The target was an acetyltransferase (GNAT) family protein from Tenacibaculum.

Target sequence: MGTTIKELTDSKKYFNILSEEWKELITPVWQQHASSSNIYGLFLNNELIGGGILFSKMPPFATQFEKDNATLFEKGYLYLGYVWVRENHRNKGYASNFLTLLKNEHPNQKYWLTIEEENLRYFYEQNGFTVYAESENEYPKEWILTYNG

Starting minibinder sequence: EDEYREIIRVLIRASDRVLERFIAEAERFDLRNLREFLEYIREERNRSDEEELVEELERMMRRFDEDEFRFLVRIFRRRNRQ

Structure prediction before any mutation:
Amino acid sequence: MGTTIKELTDSKKYFNILSEEWKELITPVWQQHASSSNIYGLFLNNELIGGGILFSKMPPFATQFEKDNATLFEKGYLYLGYVWVRENHRNKGYASNFLTLLKNEHPNQKYWLTIEEENLRYFYEQNGFTVYAESENEYPKEWILTYNG
Amino acid sequence: EDEYREIIRVLIRASDRVLERFIAEAERFDLRNLREFLEYIREERNRSDEEELVEELERMMRRFDEDEFRFLVRIFRRRNRQ
């Protein structure tokens, strides 16, 4: 049995598989974002092994660079954040599987996201994203990438 | 509006384990003002009125250099990790 995605209505299920840092940073602020977000879990043989969160408004802790690009929401993009694969399942292509399954579930949906690491830029480019904008600051350098459906 | 106040409140409420990890990273990268800021949270969060603590922490942030702000932004903005 391969992987599947499912929308999770219980945010605690997803937060419990994240790093402790992400779990502790997002949990206290989640109630302000819950109504504008959808959590998708990646499952392997009924085990939740990863996923991501789609936001229809700015995600928690948005930078000014992200806020300056918020018109992407008006253009039909959803922000994709908190993409994660459990540590014991890493480096086996499951993050790419998640993106493929998400695209299949919503074939006309557009996405945007922000990264701060160049290796993640290449990963997302291999999965159909393109650089939309780069921040002027080098500390930290940020890229916004888009998937145009 | 003020992302730094929200960040401060999240740090005040973080577990000892997570706070200790951030202190250890600040120490590893020789981020003195950030380390003192995080240590102050650890020492005072159970003794001080939260609003007074927030105000003091905001004053302490005025001493941060670019690397310390970059570090703080980085730990809160890591929304796409494997």

No binding was measured; every structure and outcome described here was predicted by computation.

The first trial changed binder alanine 14 to leucine, alanine 24 to glutamate and arginine 81 to methionine, boosting predicted affinity. Arg81 had only grazed the target, whereas Met81 packed against target Trp22 and Trp84 and formed a backbone hydrogen bond with Val83. A flexible nonpolar side chain plausibly suited these aromatic rings. Leu14 made only glancing contact and binder Glu24 no stable contact, but the contributions could not be separated. All three substitutions entered the parent sequence, the best design so far.

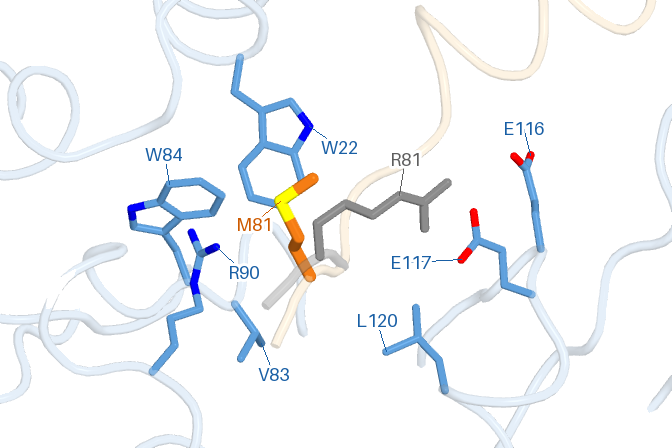
Arginine 81 to methionine near target Trp22, Val83 and Trp84, with the old side chain gray, the new one orange and target residues blue. Here and below, any dashes link polar atoms that lie close in one sampled model; the text goes by what most predictions agree on, which may be fewer bonds.

In comparison to the parent sequence, the binder carrying valine 18 to tyrosine and methionine 81 to leucine showed a large loss of predicted affinity. Val18 had rested against target Glu20, Glu21 and Glu24, and Met81 against the two tryptophans. The variant could not be placed reliably, so crowding by tyrosine or a poor fit of branched leucine remained conjecture. Neither was kept.

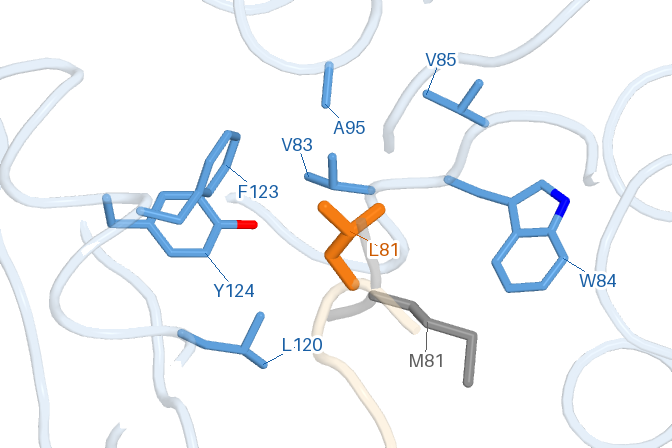
Methionine 81 to leucine near target Val83, Trp84 and Leu120.

For modelled binding, changing serine 15 to phenylalanine, phenylalanine 22 to tyrosine and arginine 78 to phenylalanine was severely detrimental. Ser15 had hydrogen-bonded to target Glu24, Phe22 had packed against Glu21, and the backbone of Arg78 had bonded to Trp22. Phenylalanine cannot replace a serine hydroxyl, which may have mattered, but no trustworthy complex emerged to show this. The set was discarded.

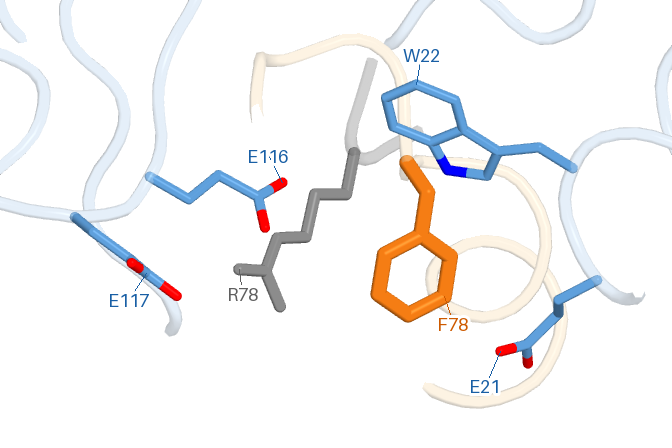
Arginine 78 to phenylalanine near target Glu21 and Trp22.

Changing binder tyrosine 4 to phenylalanine and glutamate 66 to arginine essentially spared predicted affinity. Position 4 had no stable target contact in either form, and Arg66 merely brushed target Asn137. Although binder Glu6 lost its packing on target Phe61, these peripheral substitutions apparently mattered little. The parent sequence was retained.

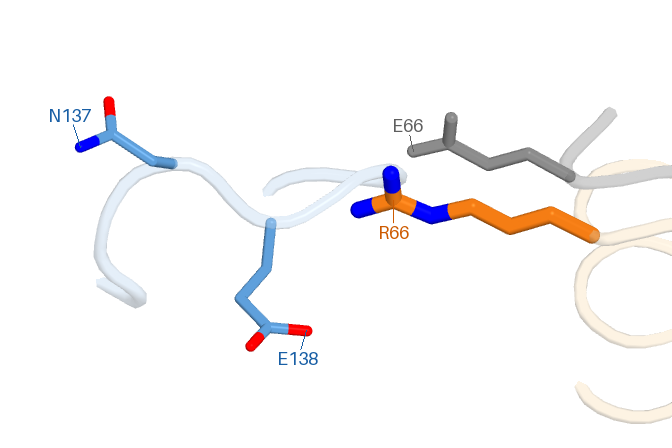
Binder glutamate 66 to arginine near target Asn137 and Glu138.

Relative to the parent sequence, the binder carrying isoleucine 7 to tryptophan and arginine 70 to valine showed a gain in predicted affinity. Trp7 packed against target Phe61 as isoleucine had, but offered a broader ring surface. Arg70 had lain against target Tyr139, while Val70 met Pro140, a reasonable partner for a small nonpolar group. Binder Arg77 also gained a salt bridge to target Glu66 and a hydrogen bond to Tyr79, while binder Arg79 lost some backbone bonds. Both substitutions were carried forward, their individual effects unresolved.

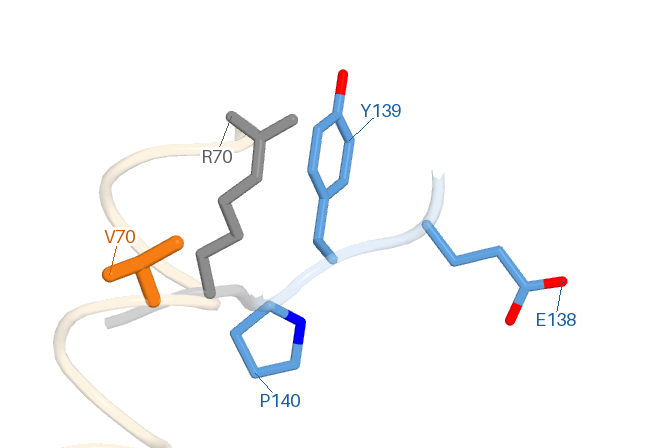
Arginine 70 to valine near target Tyr139 and Pro140.

For predicted binding, tryptophan 7 to lysine with leucine 14 to asparagine was detrimental. Lys7 scarcely reached target Phe61, suggesting that a charged chain was a poor replacement for the ring. Asn14, like leucine, only skimmed target Glu24 and Leu25. Binder Arg77 also lost its bonds to target Glu66 and Tyr79. The pair was rejected.

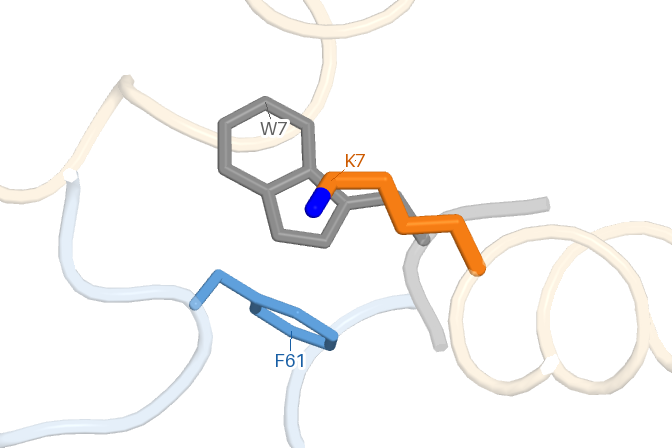
Tryptophan 7 to lysine near target Phe61.

Changing binder phenylalanine 22 to tyrosine and glutamate 66 to phenylalanine compromised predicted affinity. Both positions kept their partners, target Glu21 and Tyr139 respectively, so local contacts did not explain the result. Elsewhere, some contacts formed, but binder Val70 left target Pro140 and binder Arg77 lost its salt bridge. Neither substitution was retained.

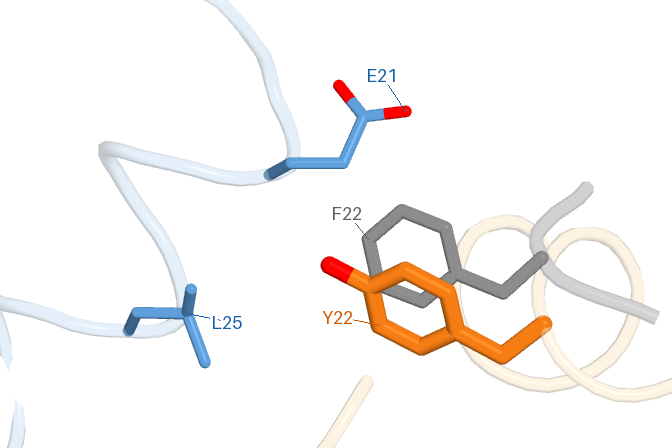
Phenylalanine 22 to tyrosine near target Glu21 and Leu25.

Compared with the parent sequence, the binder carrying tryptophan 7 to tyrosine and phenylalanine 76 to methionine showed a loss of predicted affinity. Tyr7 still met target Phe61, and Met76 still met Leu25 and Phe61. The original rings may have covered this hydrophobic patch better, although the contacts did not establish that. New salt bridges from binder Arg74 and Arg77 did not compensate, and the pair was dropped.

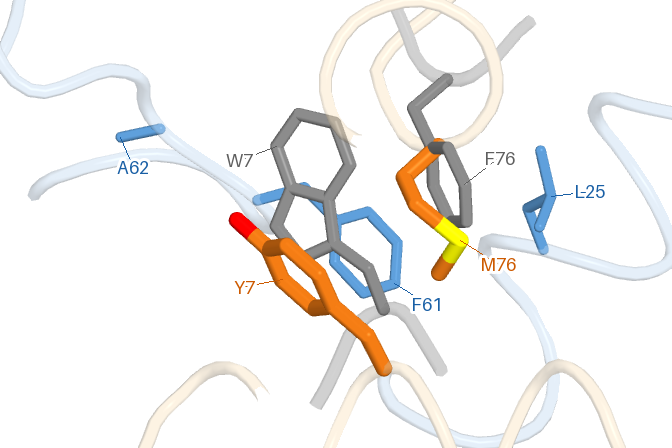
Tryptophan 7 to tyrosine and phenylalanine 76 to methionine near target Leu25 and Phe61.

For modelled binding, serine 15 to lysine, phenylalanine 76 to glutamate and arginine 77 to glutamine were together strongly detrimental. The set removed the hydroxyl that bonded to target Glu24, replaced the ring against Leu25 and Phe61 with a charge, and neutralized the partner of target Glu66. Any of these could have contributed, and the variant's position on the target was too uncertain to interpret. None was kept.

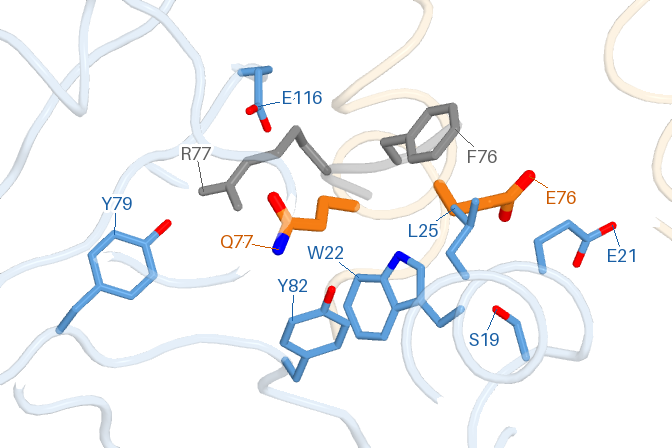
Phenylalanine 76 to glutamate and arginine 77 to glutamine near target Trp22, Leu25 and Tyr79.

Changing leucine 11 to phenylalanine and arginine 78 to serine compromised predicted affinity. Neither residue at position 11 made stable contact with the target. Ser78 still packed against target Trp22 but lacked the backbone hydrogen bond that Arg78 had made there, perhaps because the binder loop sat differently. The parent sequence stood.

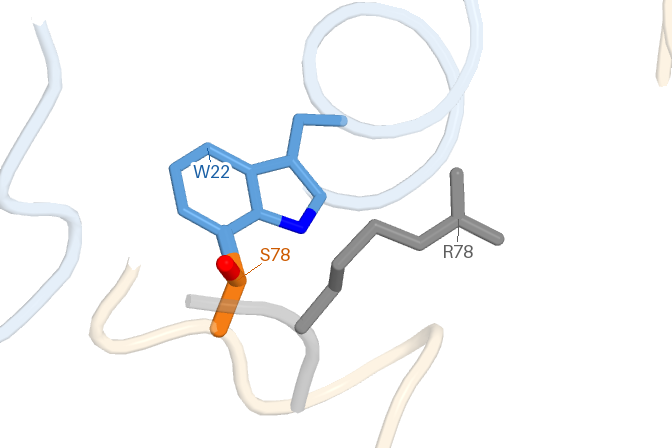
Arginine 78 to serine near target Trp22.

Against the parent sequence, the binder carrying leucine 11 to tyrosine, arginine 79 to leucine and asparagine 80 to methionine showed a large loss of predicted affinity. The binder shifted on the target. Leu79 could not make arginine's hydrogen bond to target Tyr79, and Tyr11 only grazed Phe61. Met80 packed against target Ser19 and Trp22, where asparagine had made little contact, but binder Arg21 lost its salt bridge to target Glu20. The new packing apparently did not repay the disruption, and the set was discarded.

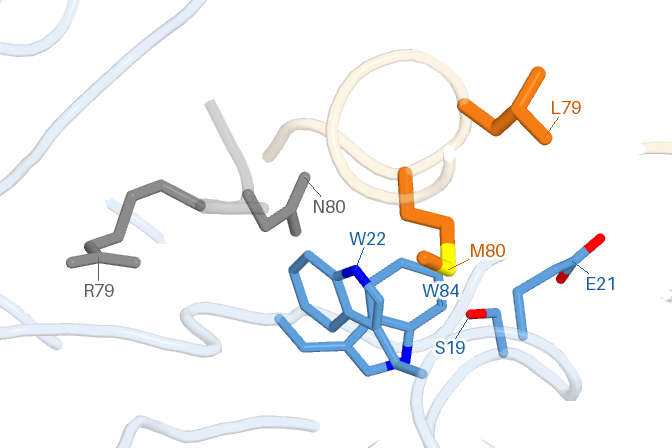
Arginine 79 to leucine and asparagine 80 to methionine near target Ser19, Glu21 and Trp22, with the old binder laid onto the new pose.

For predicted binding, leucine 11 to tyrosine with valine 70 to phenylalanine was severely detrimental. Phe70 reached target Tyr139 as well as Pro140, while Tyr11 had no stable target contact. However, binder Glu6, Trp7 and Val10 lost their packing on target Val29, Phe61 and Leu25, respectively. Added bulk at either position may have unsettled the binder's first helix. Neither substitution was kept.

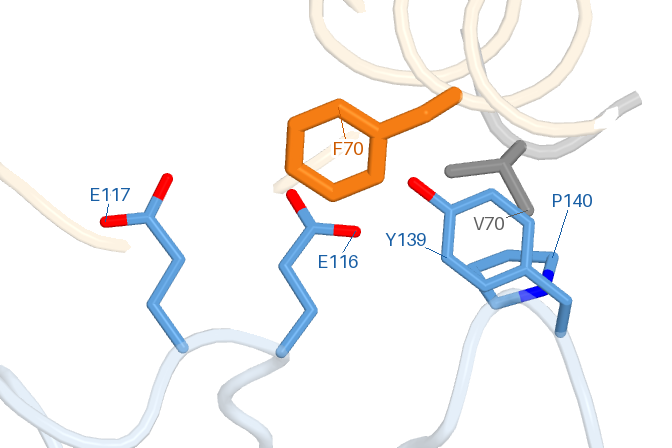
Valine 70 to phenylalanine near target Tyr139 and Pro140.

Changing binder glutamate 6 to alanine, arginine 17 to lysine and glutamate 66 to aspartate compromised predicted affinity. Lys17 preserved the salt bridge to target Glu20, and Asp66 still lay against Tyr139. Ala6, however, lost both the packing on target Val29 and the hydrogen bond to Gln32, making this truncation the likeliest cause. The set was rejected.

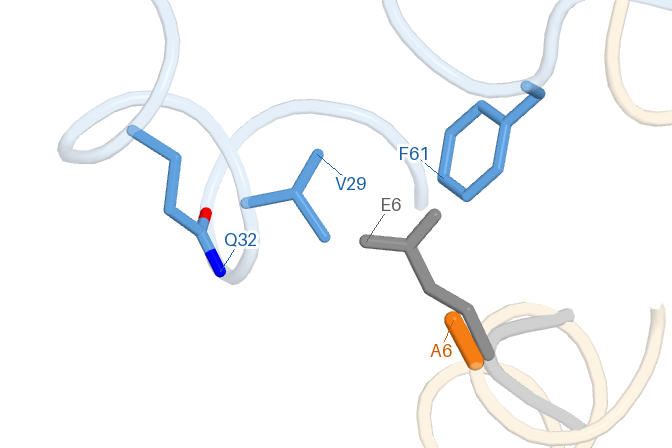
Glutamate 6 to alanine near target Val29 and Gln32.

In comparison to the parent sequence, the binder carrying arginine 77 to phenylalanine and asparagine 80 to glycine showed a gain in predicted affinity. Arg77 had engaged target Pro60, Phe61, Glu66 and Tyr79. Phe77 instead packed against target Thr114, Ile115, Glu116 and Glu142, and its backbone bonded to Trp22. Binder Arg78 took over the polar site, so the loop gained a packing surface while keeping an arginine at target Glu66. Gly80, like asparagine, made only light contact, but its flexibility may have permitted the rearrangement. Both substitutions joined the parent sequence.

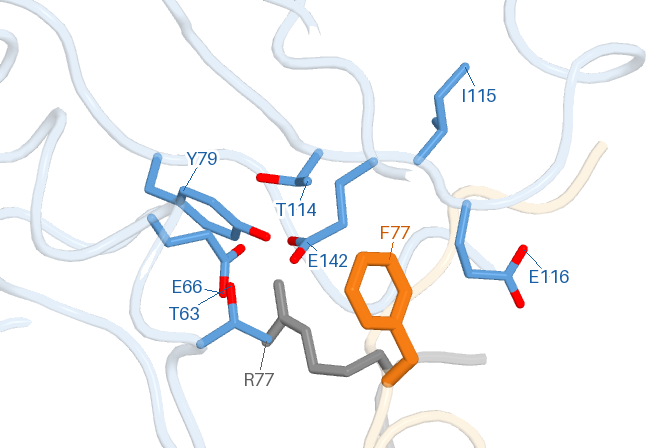
Arginine 77 to phenylalanine near target Glu66, Tyr79, Thr114, Ile115, Glu116 and Glu142.

For modelled binding, valine 10 to tyrosine with phenylalanine 77 to alanine was strongly detrimental. Ala77 retained none of phenylalanine's stable contacts, consistent with the ring serving as an anchor. Tyr10 kept target Pro28 and Phe61 but exchanged Leu25 for Val29, so it may have shared responsibility. Binder Arg79 also lost a salt bridge to target Glu117. The pair was discarded.

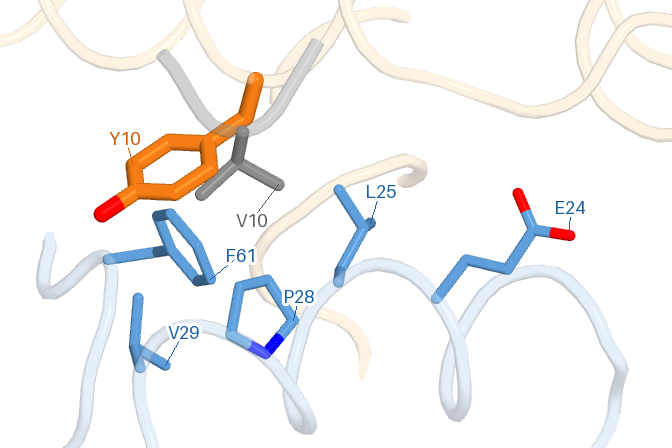
Valine 10 to tyrosine near target Leu25, Pro28, Val29 and Phe61.

Changing phenylalanine 69 to serine and phenylalanine 76 to methionine compromised predicted affinity. Position 69 had no stable target contact in either form, and Met76 still packed against target Leu25 and Phe61. Yet the binder shifted, losing contacts with target Tyr139 and Pro140. Phe69 may have supported the binder's own fold, or methionine may have seated the helix less well. Neither was retained.

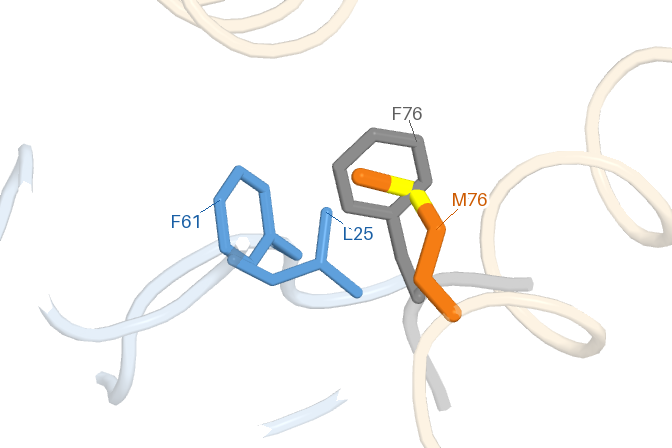
Phenylalanine 76 to methionine near target Leu25 and Phe61.

The best design overall therefore carried Trp7, Leu14, Glu24, Val70, Phe77, Gly80 and Met81. It was predicted to bind far better than the starting design, with a confidently modelled interface.

Final sequence: EDEYREWIRVLIRLSDRVLERFIEEAERFDLRNLREFLEYIREERNRSDEEELVEELERMMRRFDEDEFVFLVRIFFRRGMQ

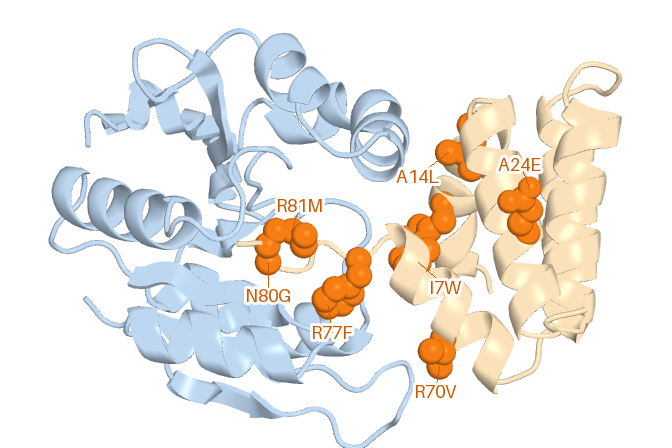
The whole final complex, with the target pale blue, the binder pale orange and side chains that differ from the start as orange spheres.

The predictions favored nonpolar side chains of particular sizes on this target. Binder Trp7, Val10 and Phe76 covered the patch around target Leu25 and Phe61, and compact Val70 met Tyr139 and Pro140. In the binder's terminal loop, aromatic Phe77 lay against target Thr114 to Glu116 and Glu142, and flexible Met81 against Trp22 and Trp84, with glycine at position 80.

The favored polar contacts came from binder Glu6 to target Gln32, the small hydroxyl of Ser15 to Glu24, positive residues at 17 and 21 to Glu20 and Glu21, Arg78 to Glu66 and Tyr79, and Arg79 to Glu117. Although substitutions were always tested in groups, the predictions argued against charges at binder positions 7 and 76, methionine at 76, truncation at 6, 69, 77 or 78, and aromatic bulk at 10, 11, 15, 18 or 70. Extra local contacts were not favored when they came at the expense of the rest of the interface.